The target is a bacterial RiboL-PSP-HEPN domain-containing protein.

Target sequence: MQEETCVDRLYKEFKTLIEYIDQGNEISLRNTVDENFRKALLLAAASYFEHRITNDVLEYIGEISNKNELLVSFVKNKAISRQYHSYFDWKGTNANTFFNLFGSIFSSFIKQEVKNSEALNSSIKAFLEIGLERNRLVHQDYGTFSLEKTSDEIYQLYRDALVFVNILPNKLRQCLQKNEAEINQN

Starting minibinder sequence: SREEEIIRLEILIKIVEEMYPDAEGDDDAKALAEVLKNLLKSVMSDPDANPETLEKVIEFFLSLLESVPR

Predicted starting complex, target first:
């Protein structure tokens, strides 16, 4: 069973708030809250994914380097800090730019995994879509941004994207274990 | 009161606007501040909003700020 995230809790709190507002028949306030929450939820989901991916990658580096603090610090400062949004082609349909950062062995491994799993492929597309919409929201020229997706649709997109985010560190480990087994056969 | 909740929202916007850890965090903080400003504008144009309901709305968005990593 997957643990409840801060985004999950936020969405549940939102649903409770809307039910309370509905009981008071405050339709104007309900619409105001929902309209602003859609944007806040998008920002929260994107921020959560950034936090998860950057922390999980750094944790992986620590794991494989036997917690070498100097290497971990160097990777954090030069490859992680302020780099996250450059990891992905948010307008694309795949995460190959990100996968290539780990070298051709991982890139080949994970591309095959994506090819063999429609669920993973769809999850990556959902993840890229959240990032693309977040970029549109933060870079809009007029200070207004029309988000056509409902709160429920954004939440579902977040849940779909979470599959990719949750499995990523395990895929790094699987690839390493497979590569080490192949070396040891020789 | 409604007036008290409007003041709380104005303070919250100022807090968010002062959250500038780096360039990327600054963009997210600016976007969130714009969300809160749109909420404020809507609240100010709705004089009939129940103050108790408004208090719950403000508390929810404060909780949102505390819940998101950064």
């Amino acid at each position: 069973m997957q643990e409840e995230t801060c985004v999950d809790r936020l969405y549940k709190e939102f649903k409770t708030l809307i039910e309370y507002i509905d009981q008071g028949n405050e339709i104007s306030l309900r619409n105001t809250v929902d309209e602003n929450f859609r944007k806040a939820l998008l920002l929260a989901a994107a921020s959560y994914f950034e936090h998860r991916i950057t922390n999980d990658v750094l944790e992986y580096i620590g794991e494989i380097s036997n917690k070498n603090e100097l290497l971990v610090s160097f990777v954090k400062n030069k490859a992680i800090s302020r780099q996250y949004h450059s990891y992905f082609d948010w307008k694309g349909t795949n995460a190959n730019t990100f996968f290539n950062l780990f070298g051709s062995i991982f890139s080949s491994f994970i591309k095959q995994e994506v090819k063999n799993s429609e669920a993973l492929n769809s999850s990556i597309k959902a993840f890229l879509e959240i990032g693309l919409e977040r970029n549109r929201l933060v870079h809009q020229d007029y200070g207004t941004f029309s988000l056509e997706k409902t709160s429920d649709e954004i939440y579902q997109l977040y849940r779909d994207a979470l599959v990719f985010v949750n499995i990523l560190p395990n895929k790094l480990r699987q690839c390493l274990q497979k590569n080490e087994a192949e070396i040891n056969q020789n | 009161s409604r007036e008290e909740e409007i003041i709380r929202l104005e303070i919250l916007i100022k807090i968010v606007e002062e959250m500038y850890p780096d360039a990327e965090g600054d963009d997210d903080a600016k976007a969130l501040a714009e969300v809160l400003k749109n909420l404020l504008k809507s609240v100010m144009s709705d004089p009939d909003a129940n103050p108790e309901t408004l208090e719950k709305v403000i508390e929810f968005f404060l909780s949102l700020l505390e819940s998101v990593p950064r």

All structures and binding outcomes here were computational predictions, and none was measured.

The first variant swapped the binder's S to K at position 42, S to A at 63 and L to P at 64. It ranked far worse than the start, which remained the running best. K42 added a salt bridge to target E35, but A63 lost the hydrogen bond to target E13. L64 had rested against target L10, F37 and A40, whereas proline only grazed L10 and may have distorted the binder's third helix.

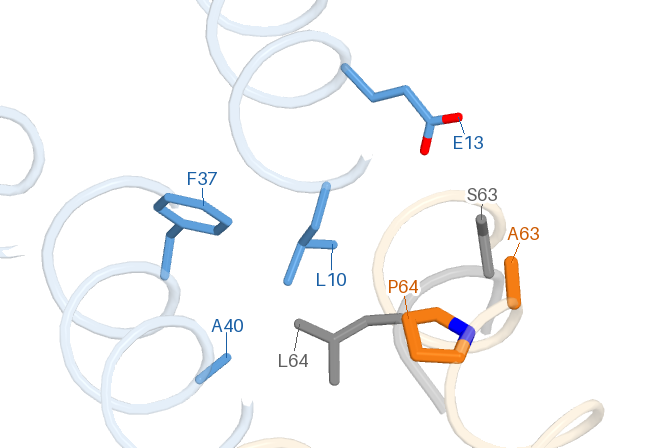
The swaps at 63 and 64 by target L10, E13, F37 and A40, with old side chains gray, new ones orange and target residues blue. Throughout, dashed lines are the polar contacts of just the one model drawn; some don't hold up in repeat predictions, and the text doesn't count them.

Swapping E to A at position 34, E to Q at 52 and L to F at 54 had a strongly negative predicted effect. A34 gained contact with target Y142, while positions 52 and 54 lost only glancing contacts with target Y20 and L29. These small changes did not explain the drop.

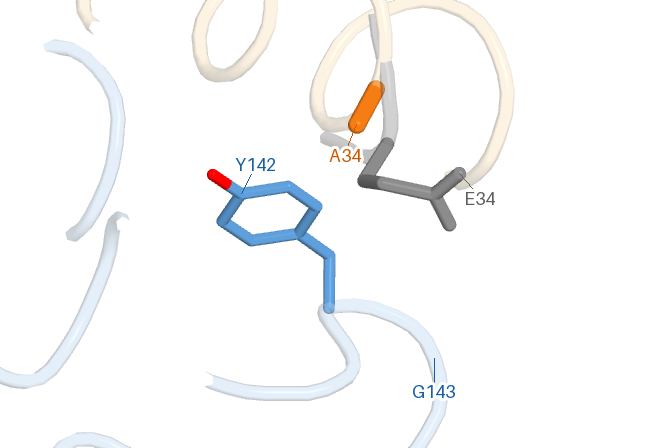
E to A at position 34, near target Y142 and G143.

A variant with R to K at position 8, A to L at 29 and L to F at 39 ranked better and became the running best. Positions 8 and 29 made no lasting target contact before or after. In the second helix, L39 had only brushed target T32 and N36, while F39 lay against V33 and N36 and formed a backbone hydrogen bond with N36. The larger ring plausibly filled this space better, though it was not tested alone.

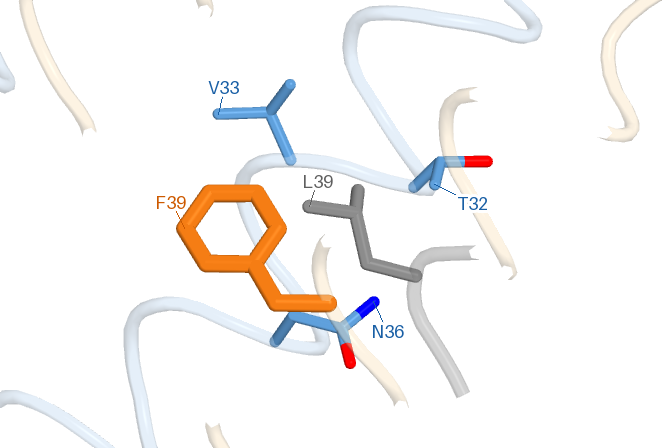
L to F at position 39, beside target T32, V33 and N36.

With L to M at position 54, F to L at 61 and L to S at 65, the binder was predicted to bind more weakly. None of these third-helix positions held a steady target contact in either design. Binder L32 and V35 came away from target L43, so the swaps may have acted indirectly through the binder's own packing.

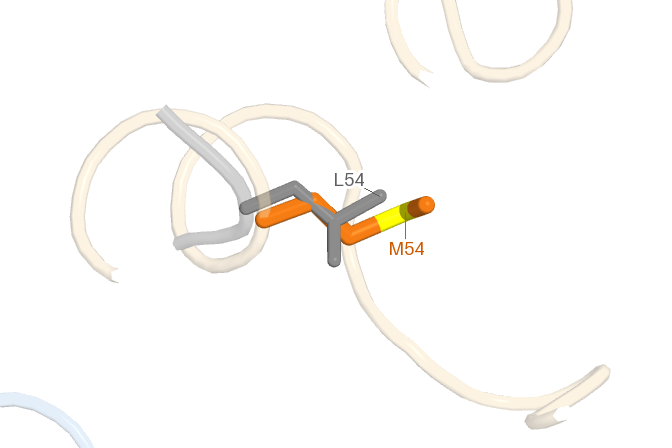
L to M at position 54, with no target residue close enough to draw.

Swapping A to R at position 31, V to G at 35 and N to K at 50 ranked worse. R31 traded alanine's nonpolar contact with target V138 for hydrogen bonds to the backbone of V138 and Q140, and K50 added one to the backbone of target G24. V35 had covered target K39, A40 and L43, which glycine left behind. Losing that cover, with glycine's tendency to loosen helices, may have outweighed the new bonds.

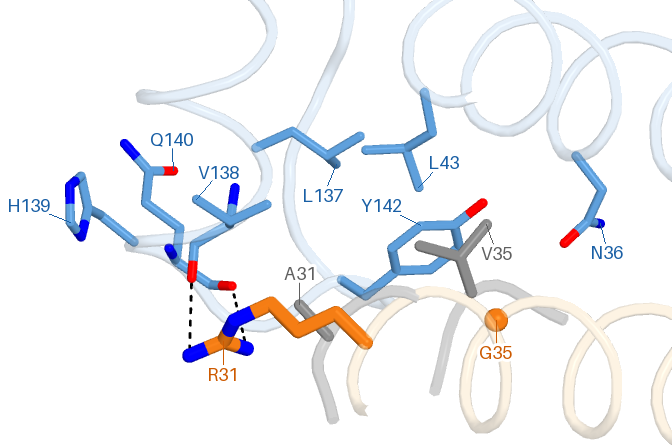
The swaps at 31 and 35, among target N36, L43, V138, Q140 and Y142.

The predicted effect of V to R at position 43, D to S at 46 and L to F at 64 was sharply negative. R43 lost valine's contact with target L29, and S46 lost aspartate's hydrogen bonds to target S28 and the L29 backbone. F64 kept target L10 and A40 and reached F37 and A44 too, but this wider contact did not rescue the variant.

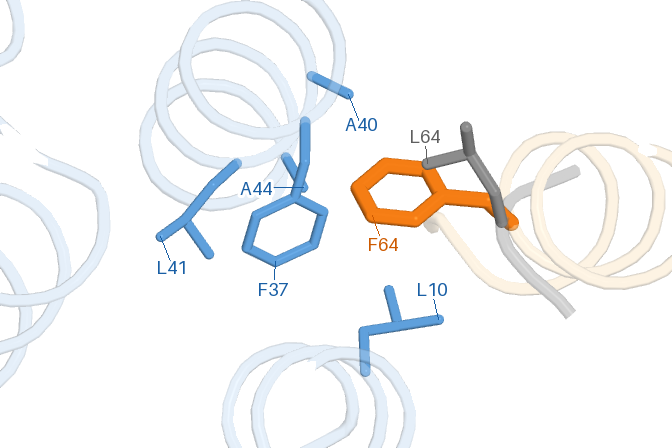
L to F at position 64, near target L10, F37, A40 and A44.

Swapping D to T at position 28, V to F at 57 and S to E at 67 gave tighter predicted binding, and all three were carried into the running best. T28 replaced a salt bridge to target R134 with a hydrogen bond and settled against target L43 and S47. It also removed a negative charge near target E50, although binder D26 now lay close to that residue. F57 kept target V33 but lost L17. Where serine had made only faint contacts, E67 lay along target C6 and R9 and formed a salt bridge with R9. Any of the three could have contributed.

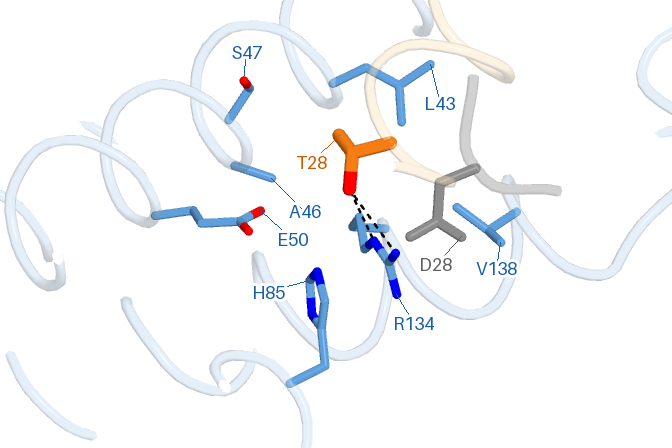
D to T at position 28, by target L43, S47, E50 and R134.

A variant with L to I at position 64, V to L at 68 and R to Q at 70 ranked about the same and was not kept. I64 held target L10 while exchanging F37 for E13, L68 newly reached L10, and Q70 gave up a slight touch on target H51. Position 64 appeared to tolerate another aliphatic side chain of the same size.

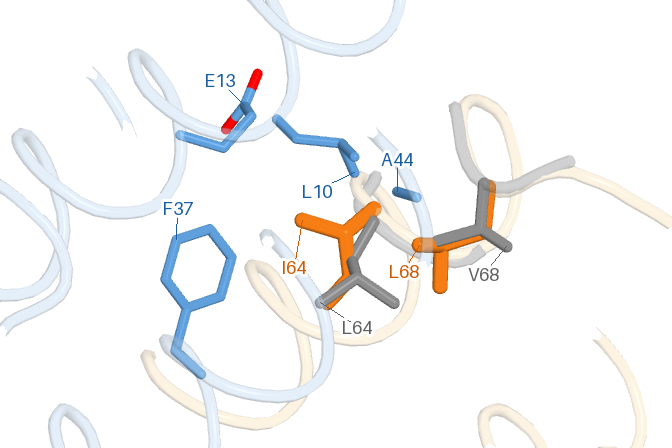
The swaps at 64 and 68, near target L10, E13, F37 and A44.

Swapping T to E at position 53, F to K at 60 and V to L at 68 ranked far worse. E53 kept target Y20 but lost L29 and the hydrogen bond to E26, where its charge was probably unwelcome. F60 had lain across target E13, F14, L17 and F37, while K60 kept only E13, through a salt bridge. The binder shifted, and L68 met target C6, A44 and Y48. A charge pair seemed a poor substitute for a ring on this largely hydrophobic patch.

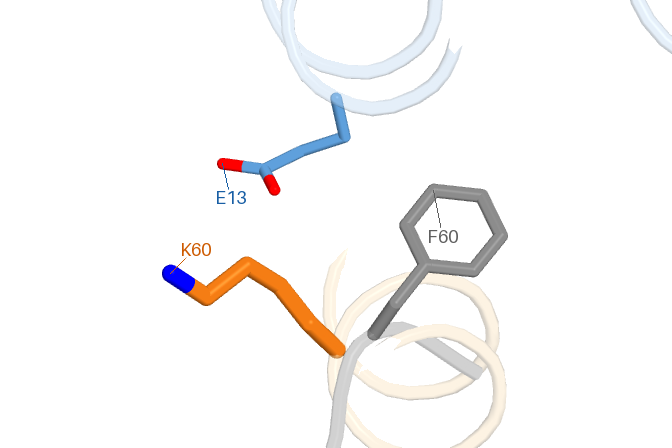
F to K at position 60, by target E13, with the old binder laid onto the new pose.

Much weaker binding was predicted for F to Y at position 57, F to L at 60 and R to N at 70. Y57 moved from target V33 to L17 and I21, and N70 lost a faint contact with target H51. L60 touched target L17 and Y20 but left E13, F14 and F37, suggesting that hydrophobicity alone could not replace the ring's shape.

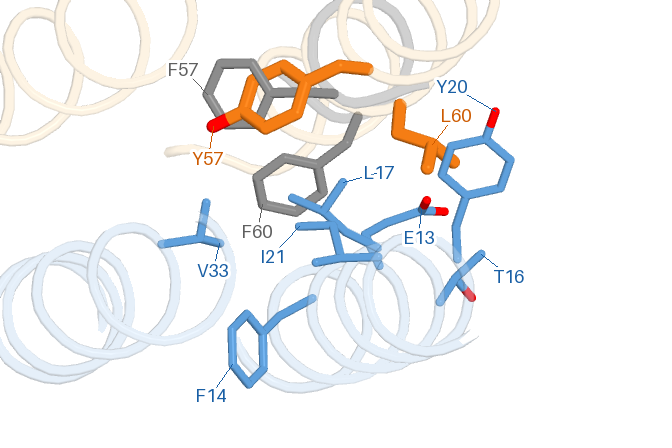
The swaps at 57 and 60, among target E13, F14, L17, Y20, I21 and V33.

The variant with N to R at position 38, V to L at 43 and F to P at 57 ranked worse. R38 gained a salt bridge to target D141 and touched Y142 and G143, while L43 loosened the contact with target L29. P57 touched target L17 and L29 as well as V33, but proline may have strained the helix. Binder V35 also lost target A40 and L43.

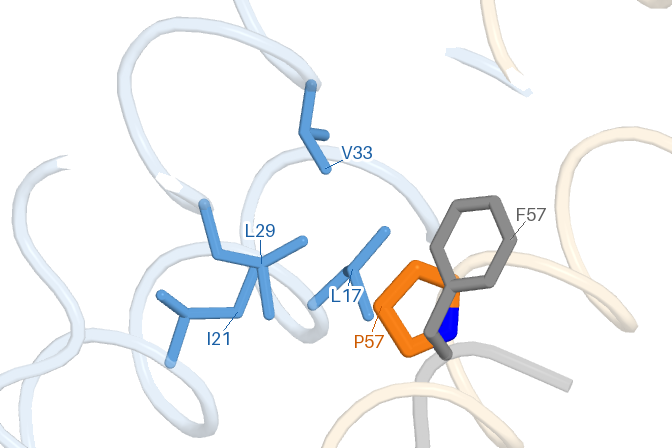
F to P at position 57, near target L17, I21, L29 and V33.

Swapping D to A at position 46, F to V at 57 and L to E at 64 had a large negative predicted effect. A46 touched target L29 but lost aspartate's hydrogen bonds, and V57 met target L17 instead of V33. E64 kept target L10, lost F37 and put a negative charge beside target E13, a likely repulsion. Binder E67 also lost its packing against target C6 and R9.

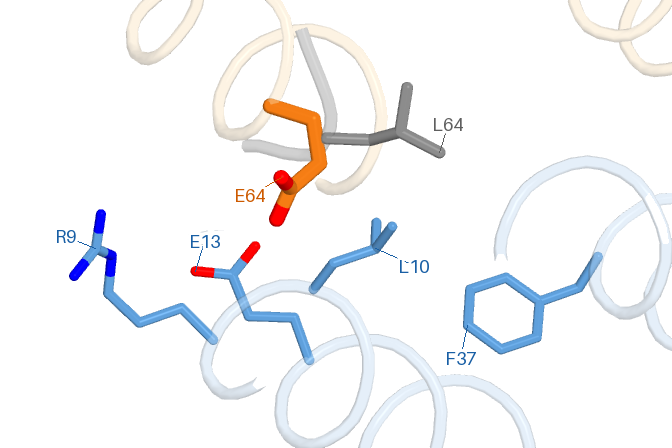
L to E at position 64, by target R9, L10, E13 and F37.

With A to R at position 31, F to L at 39 and F to I at 57, the design ranked worse. R31 kept target L43 and V138 and hydrogen-bonded to the backbone of L137 and V138. L39 exchanged target F37 for T32, and I57 moved from target V33 to L17 and L29. Giving up both rings may have cost more than arginine added.

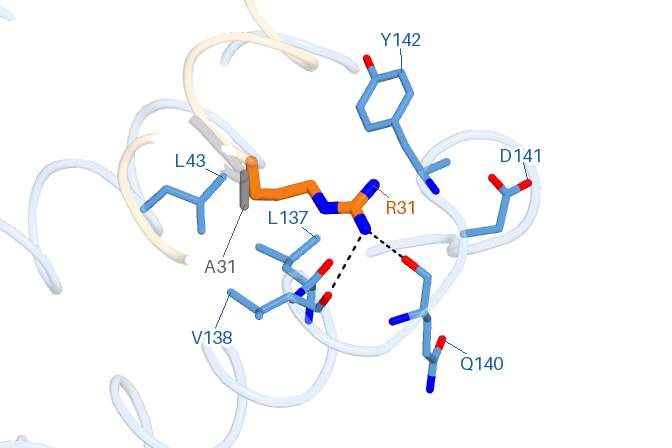
A to R at position 31, near target L43, L137, V138 and Q140.

Swapping E to D at position 52, F to D at 57 and E to A at 67 was predicted to weaken binding greatly. Position 52 still just brushed target Y20. D57 lost target V33 and brought a charge near the hydrophobic L17 and L29, while A67 gave up the salt bridge to target R9. The binder shifted, and either loss could have been responsible.

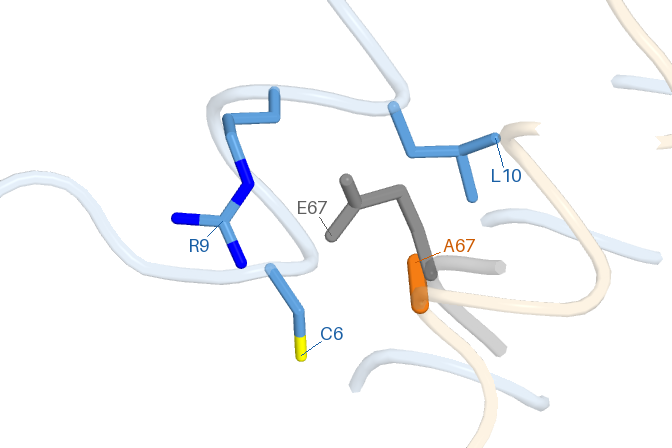
E to A at position 67, beside target C6, R9 and L10.

A variant with G to A at position 25, A to K at 49 and F to V at 57 ranked worse. The two loop positions had little or no target contact before or after. V57 touched target L17, L29 and V33, yet binder V35 lost target A40 and L43, and binder F39 lost target F37. The ring at 57 may therefore have helped seat the neighboring helix.

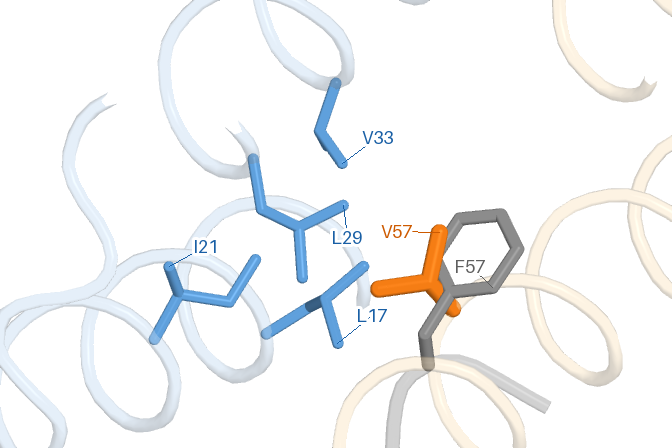
F to V at position 57, among target L17, I21, L29 and V33.

The best design overall ranked better than the start and had a confidently predicted interface. It carried K8, T28, L29, F39, F57 and E67.

Final sequence: SREEEIIKLEILIKIVEEMYPDAEGDDTLKALAEVLKNFLKSVMSDPDANPETLEKFIEFFLSLLEEVPR

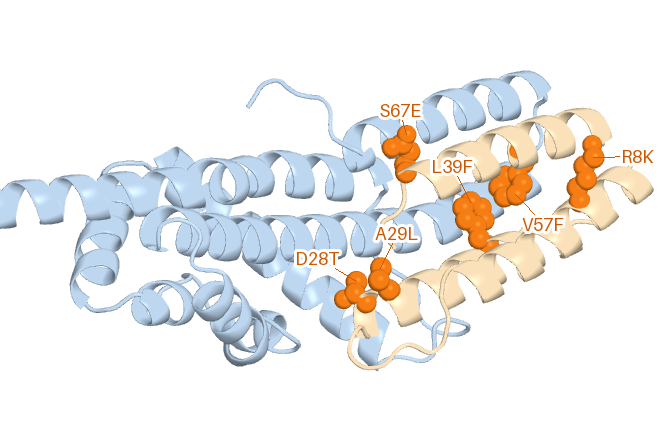
The final complex, with the target pale blue, the binder pale orange and side chains that differ from the start as orange spheres.

The predictions favored a hydrophobic center built from the binder's second and third helices, though every variant combined swaps, so individual preferences remained inferences. Phenylalanine suited position 60, over target F14, L17 and F37, and positions 39 and 57, by target V33. Leucine or isoleucine suited 64, against target L10. Compact nonpolar side chains suited 31, 35 and 43, facing target V138, A40 and L29, respectively.

Around that center, the predictions favored specific polar partners: T28 for target R134, D46 for target S28 and the L29 backbone, T53 for target E26, and E67 for target R9. They disfavored variants with charges at 57, 60 or 64, arginine at 31 or 43, or proline or glycine at helical contact positions. New salt bridges and hydrogen bonds did not rescue variants that gave up central packing.